Nanobody design against a Desulfarculus nucleotidyl transferase domain

A helical leucine, flanked by two arginines, sat at the centre of this site on the polymerase nucleotidyl transferase domain-containing protein from Desulfarculus sp. The binder was a 117-residue nanobody. All structures and binding effects here were computed, not measured, and could be mistaken.

Target sequence: MSPQAVNSARAAQELAHRIAPVLRRFGVVRAGLFGSVARGEAGPASDVDLLVEYQPGRRLRLRDLVALHDEVERVAGRKAQVIEYRLLRERIRERVLAEQVPVL

Starting binder: EVQLVESGGGLVQTGGSLRLSCTASGSTPNIIAMGWYRQVPGTQYELVAGILRNGSTTYEDSVKGRFTISRDNAKNTLYLQMNSLKPEDTGMYYCAGYFSKKFSYSWGQGTQVTVSS

Co-folded model of the target and the binder:
């Protein structure tokens, strides 16, 4: 990313665009970026925080979880954390959902 | 070679709780994901819950909100906390470790979970 100030909403949307095809291949039906990337506070070392919801009835294997994570990191170019929406801690849920940048 | 040993299974009433443990020993540094699979006899194994080295998790739809996977890296132990158990949760539960570069699993011998009405 340019060292000059870049519109953070544009950067998050461009990242979302790169990630969305990966998520579709793994049966994700809803997703959002959250955390520092979504708030426009990301630095060069910031992780990508991603919320996902899988298609109901989706049979996931450990290899699928690994492959999804690896592909997200590859297209994002940095470390990623993938968290399911239903696992958000209640304390932060409202804030996180309000700040998220839709991916799917 | 990695050895995985499960424990914590048993008989419990509907609505009860159990905590499964899986201790890994041997050459563990290349396990990048761990999880719990279960099998009803005559069916395929299903991933119940999985966790990556970085802490990212996933759960089967029928257990979400009731089961929690966690890992204690200091003890090389994987846990499955099972709450609000149902008869449908009955099955043999297996701990699995996954090696991405070899595309292979290490499996435990299994621990039986039986949920009575």
């Amino acid at each position: 990313m340019s060292p000059q100030a870049v519109n953070s909403a544009r950067a998050a949307q461009e990242l979302a665009h790169r990630i969305a095809p990966v998520l579709r291949r793994f049966g994700v039906v809803r997703a959002g970026l959250f955390g520092s990337v979504a708030r426009g506070e990301a630095g060069p070392a910031s992780d990508v925080d991603l919320l996902v919801e899988y298609q109901p009835g989706r049979r996931l294997r450990l290899r699928d979880l690994v492959a999804l994570h690896d592909e997200v990191e590859r297209v994002a170019g940095r470390k990623a954390q993938v968290i399911e929406y239903r696992l958000l801690r209640e304390r932060i849920r409202e804030r996180v959902l309000a700040e998220q940048v839709p991916v799917l | 070679e990695v050895q995985l040993v499960e424990s914590g299974g048993g008989l419990v009433q509907t609505g009860g709780s159990l905590r499964l443990s899986c201790t890994a020993s041997g050459s563990t540094p290349n396990i990048i994901a761990m999880g719990w699979y279960r099998q009803v006899p005559g069916t395929q194994y299903e991933l119940v819950a999985g966790i990556l080295r970085n802490g990212s998790t996933t759960y089967e739809d029928s257990v979400k909100g009731r089961f929690t996977i966690s890992r204690d890296n200091a003890k090389n132990t994987l846990y499955l906390q099972m709450n609000s158990l149902k008869p449908e949760d009955t099955g043999m539960y297996y701990c699995a470790g996954y090696f991405s570069k070899k595309f292979s699993y290490s499996w435990g011998q299994g621990t039986q979970v039986t949920v009575s009405s």

Numbering is sequential along each chain, without an antibody scheme. In the starting model, the binder's Y37, L47, Y98 and Y105 surrounded that leucine, target L62. CDR2 reached across target L65, V66 and H69 to the strand running from A80 to E84. Each trial was compared with the parent sequence, the best design up to that point.

1. With Y59W in CDR2, the binder's predicted affinity fell. The tyrosine had rested against target L87 while its backbone hydrogen-bonded to target E84 and R86. The variant could not be placed reliably, but the larger indole may have disturbed that backbone fit.

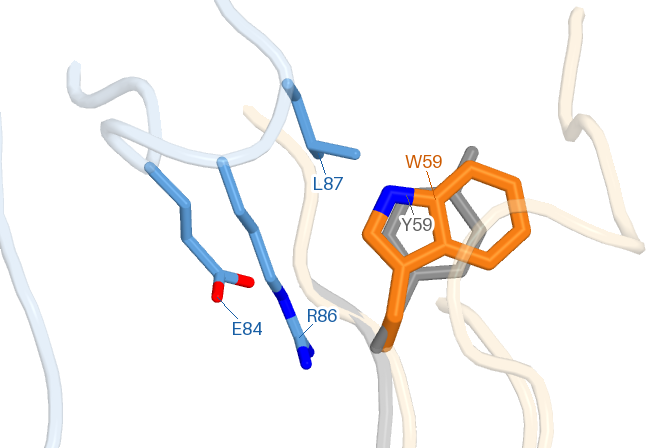
Y59W beside target E84, R86 and L87, with the old side chain gray, the new one orange and target residues blue. These views use one predicted model apiece and draw its polar contacts as dashes; the text goes by what most predictions agree on, which may be fewer bonds.

2. G50R in CDR2 gave what was likely a poorer binder than the parent sequence. The glycine had only grazed target L62 and L65. No dependable complex emerged, perhaps because a long, charged side chain had no room beside those leucines.

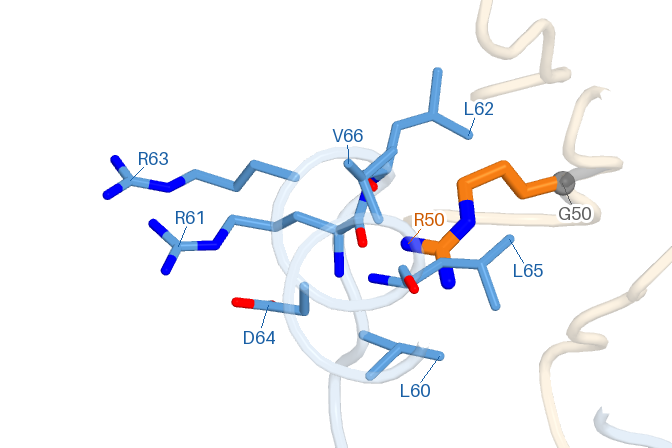
G50R overlaid on the parent's pose, near target L62, L65 and V66.

3. The binder carrying S56N in CDR2 and Y98F in CDR3 showed a predicted loss of affinity. The serine had hydrogen-bonded to the backbone of target V82, and the tyrosine had lain against target L62, R63 and V66. The variant's placement was uncertain, and this trial could not separate the replacements.

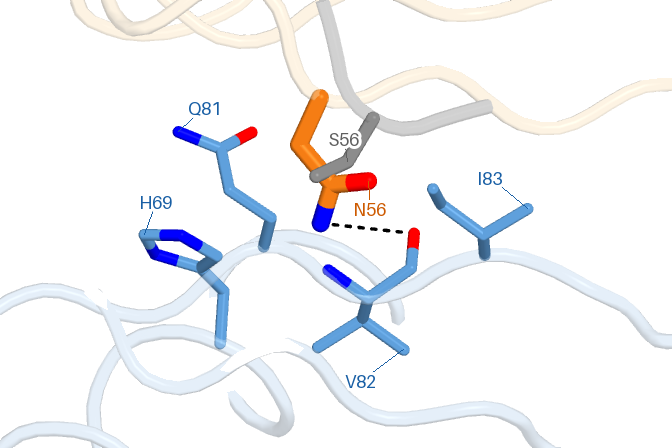
S56N near target H69, Q81, V82 and I83.

4. With T58K in CDR2, computed affinity rose. The lysine gave up threonine's hydrogen bond to target E84, kept its contacts with target L60 and L65, and reached target Y54, probably helped by its longer carbon chain. Binder A33 now met target L62, and binder K64 formed a salt bridge with target E84. Binder L47 lost contact with target L60, and binder Y59 its bond to target R86. T58K was carried forward.

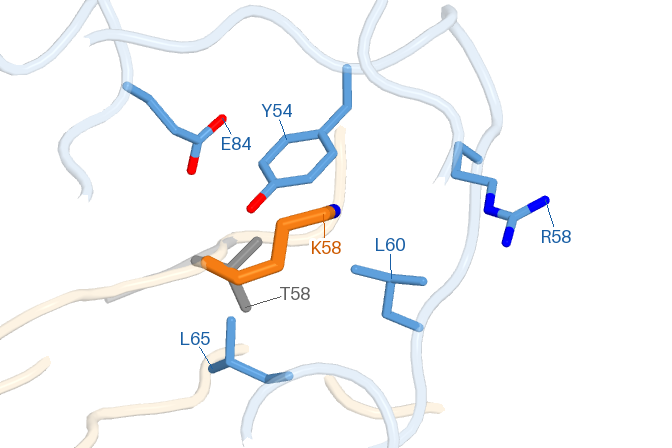
T58K among target Y54, R58, L60, L65 and E84.

5. L52Y in CDR2 likely made a much poorer binder. The leucine had fitted against target L65, V66 and H69 on the helix face. The variant had no trustworthy placement, and its rigid ring was plausibly too large for the space.

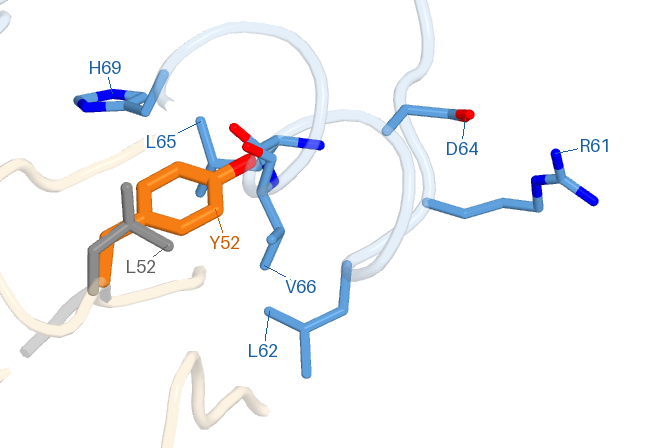
L52Y overlaid on the parent's pose, facing target L65, V66 and H69.

6. The binder carrying Y98F alone showed essentially no change in predicted affinity. In this parent the tyrosine contacted target V66, while phenylalanine also met target L62 and R63. The hydroxyl appeared dispensable, which cast suspicion on S56N in trial 3, although the parent had since changed. Y98 was retained.

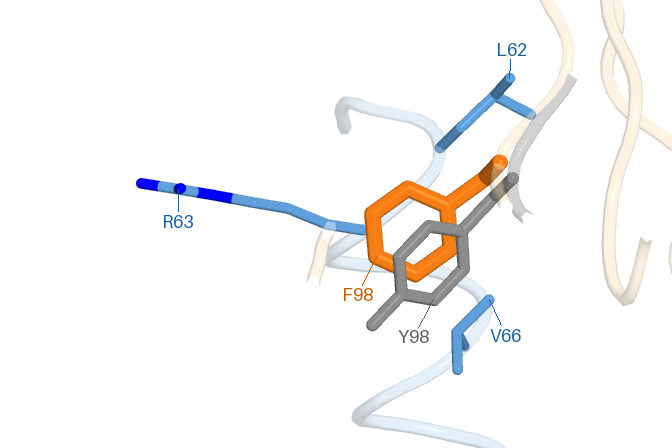
Y98F beside target L62, R63 and V66.

7. With A33M in CDR1, predicted affinity fell sharply. Alanine's methyl group had sat directly against target L62. The methionine variant yielded no reliable complex, suggesting too little room even for a flexible chain.

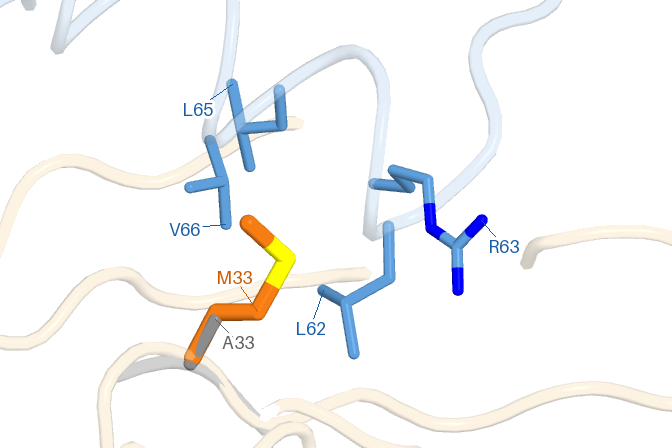
A33M overlaid on the parent's pose, near target L62, R63, L65 and V66.

8. A33I likely produced a far poorer binder than the parent sequence. Isoleucine branches close to the backbone and probably crowded target L62 where alanine had fitted, though the new contacts could not be established.

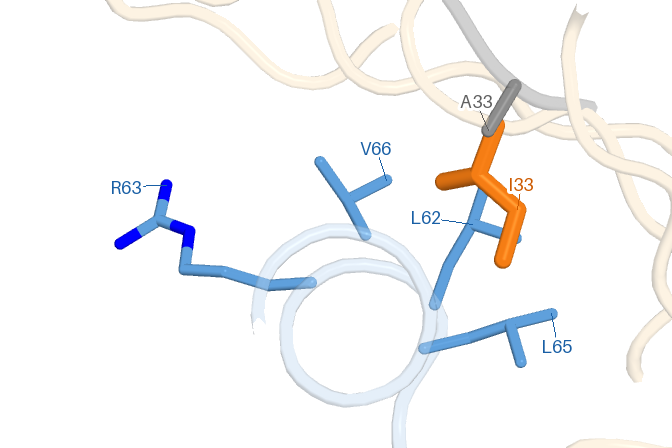
A33I overlaid on the parent's pose, near target L62, R63, L65 and V66.

9. The binder carrying A33L showed a large predicted loss of affinity. Its position on the target was again unresolved. Since differently shaped hydrophobic residues had all fared badly, size seemed the limit opposite target L62, and A33 stayed.

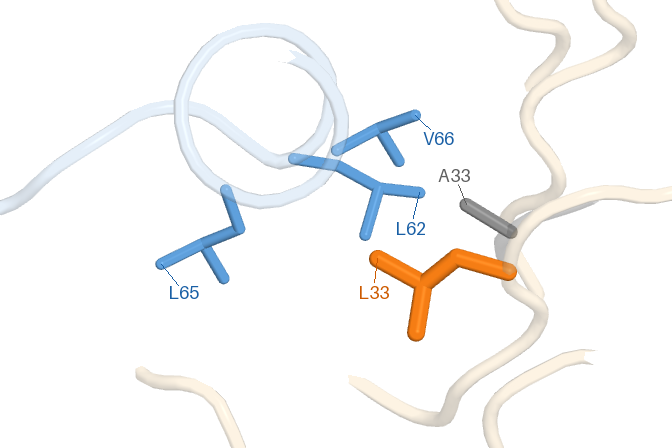
A33L near target L62, L65 and V66.

10. With G35Y in CDR1 and Y105R in CDR3, computed affinity dropped steeply. The glycine had brushed target L62, while the tyrosine had leaned on target R63 and hydrogen-bonded to its backbone. No credible complex was obtained. Crowding of L62, repulsion from R63, or both could have been responsible.

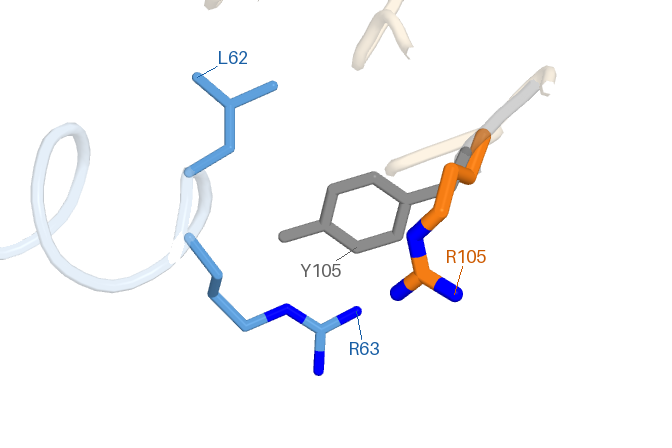
Y105R overlaid on the parent's pose, beside target L62 and R63.

11. Y105D in CDR3 likely made a better binder than the parent sequence. The aspartate lost tyrosine's contacts with target R63 and only skimmed target L62, while binder L47 regained target L60. These contacts did not readily explain the gain, though a negative charge may have suited the arginine-rich surroundings. Y105D was kept.

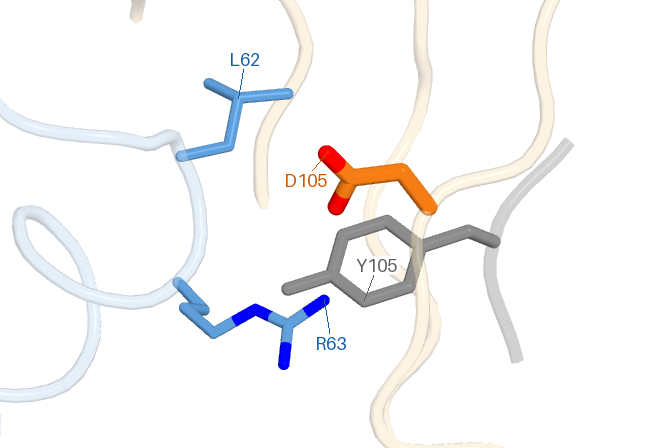
Y105D beside target L62 and R63.

12. The binder carrying I32N in CDR1 showed about the same predicted affinity as its parent. Asparagine touched target V66 as isoleucine had, so this contact apparently did not require a hydrophobic side chain. The parent sequence stood.

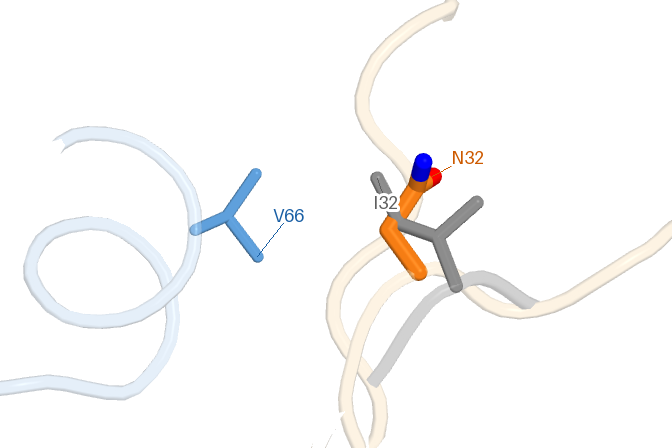
I32N next to target V66.

13. With I32N and the CDR2 replacement S56D together, predicted affinity rose. Binder N32 still met target V66, although binder L52 lost its contact there. The aspartate preserved serine's contact and backbone hydrogen bond with target V82 and also reached target Q81. Because I32N alone had been neutral, S56D probably supplied the gain. A carboxylate accepts hydrogen bonds strongly, which might also explain its faring better than asparagine. Both replacements were carried forward.

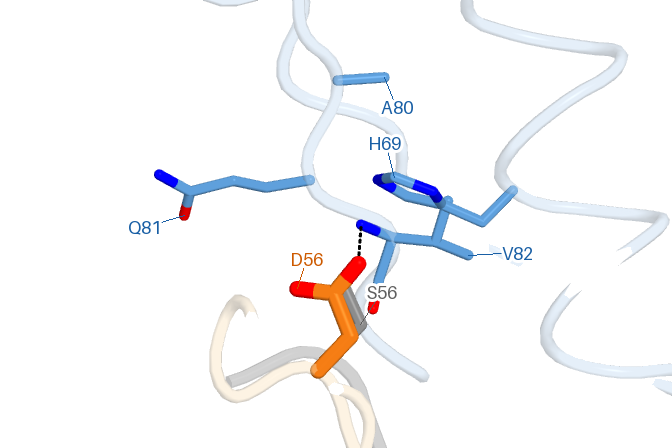
S56D near target H69, A80, Q81 and V82.

14. K58R in CDR2 with F103D in CDR3 left the binder likely on par with the parent sequence. The new arginine kept lysine's contacts with target Y54 and L65 and hydrogen-bonded to the backbone of the target's own R58. The aspartate formed a salt bridge with target R63, which phenylalanine had scarcely reached, and binder L52 recovered target V66. The added contacts brought no net benefit, and the pair was not adopted.

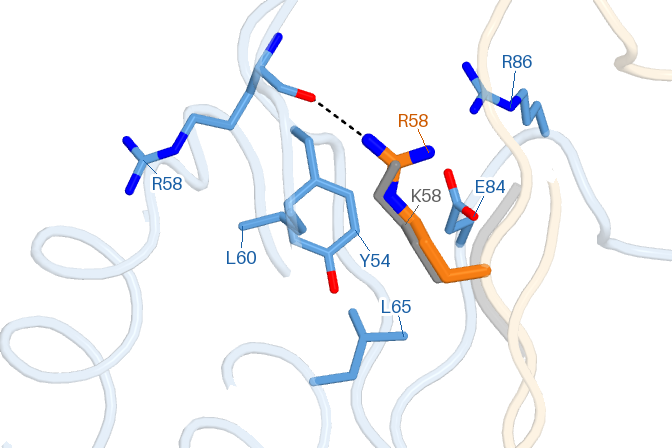
K58R among target Y54, R58, L60, L65, E84 and R86.

15. The binder carrying F103D alone showed a predicted gain in affinity. The salt bridge to target R63 formed again, and binder L52 again met target V66. Charge pairing probably served better than phenylalanine's glancing contact. By inference, K58R had cancelled this benefit in trial 14, despite its extra hydrogen bond. F103D joined the parent sequence.

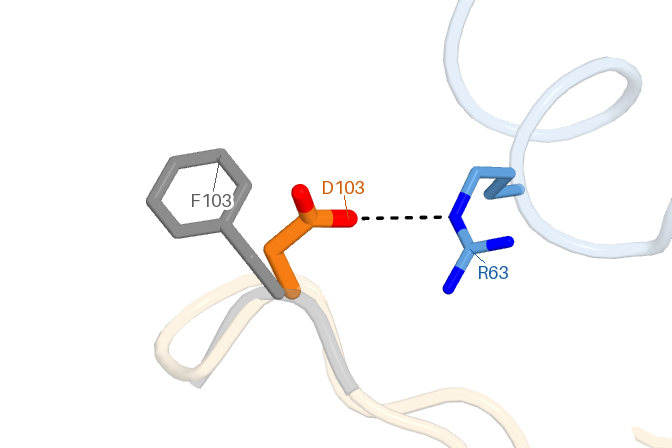
F103D beside target R63.

16. With T57V in CDR2, computed affinity stayed about where it was. Both similarly sized side chains lay at the fringe of target E84 and L87, so exchanging a hydroxyl for a methyl probably mattered little. T57 was retained.

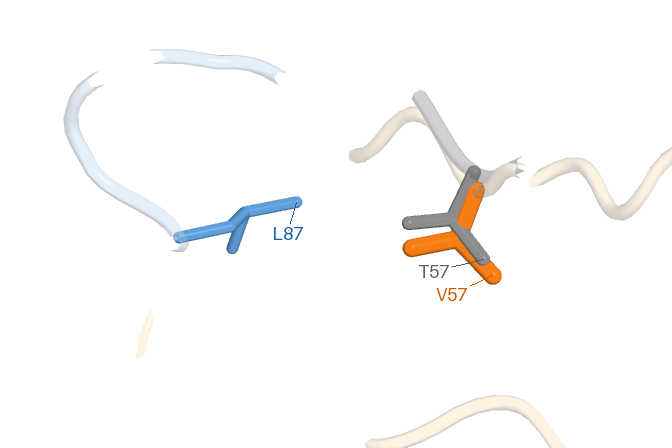
T57V near target L87.

17. L52S in CDR2 likely gave a much poorer binder than the parent sequence. Serine kept leucine's contact with target L65 but lost V66 and H69. Binder N54 and D56 made new contacts with target H69, and binder K58 with target L60. However, N54 lost its bond to target A80, D56 lost target Q81, and binder L47 lost target L65. Together with L52Y, this suggested a space suited to a medium-sized hydrophobic residue, so L52 stayed.

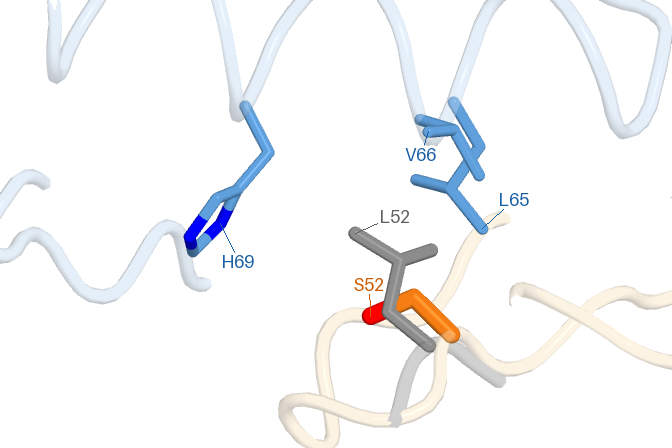
L52S facing target L65, V66 and H69.

The best design overall came from trial 15 and carried I32N, S56D, T58K, Y105D and F103D. It was predicted to bind far better than the start, with a confidently modelled interface in which both binder D103 and D105 formed salt bridges with target R63.

Final binder: EVQLVESGGGLVQTGGSLRLSCTASGSTPNINAMGWYRQVPGTQYELVAGILRNGDTKYEDSVKGRFTISRDNAKNTLYLQMNSLKPEDTGMYYCAGYFSKKDSDSWGQGTQVTVSS

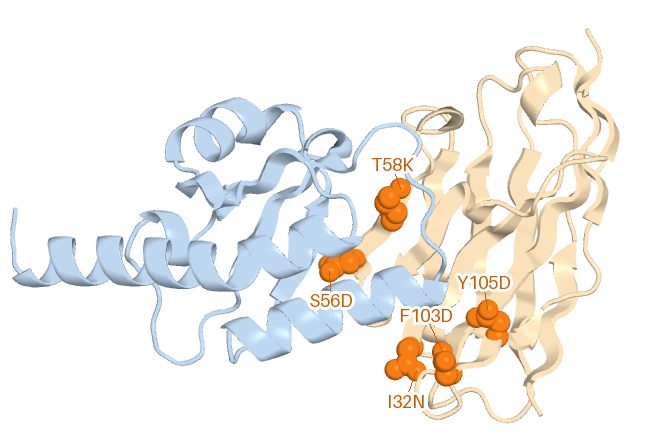
The final complex, with the target pale blue, the binder pale orange and side chains that differ from the start as orange spheres.

The predictions favored a close hydrophobic fit around target L62, L65 and V66. That meant alanine at binder position 33, leucine at 52, an aromatic ring at 98 and glycine at 50, and possibly at 35. Binder Y37 and L47 also lined this patch but were never varied. Along the target strand, the models favored aspartate at binder position 56 against Q81 and V82, and tyrosine over tryptophan at 59 beside E84 and L87. Binder N54 and K64, also untested, supplied polar links to target H69, A80 and E84. Lysine was preferred at binder position 58, against target Y54 and L65, and aspartates at 103 and 105, facing target R63. Binder positions 32 and 57 tolerated the replacements tried. The predictions argued against adding bulk near target L62, against making binder L52 either much larger or small and polar, and, more tentatively, against placing positive charge beside target R63.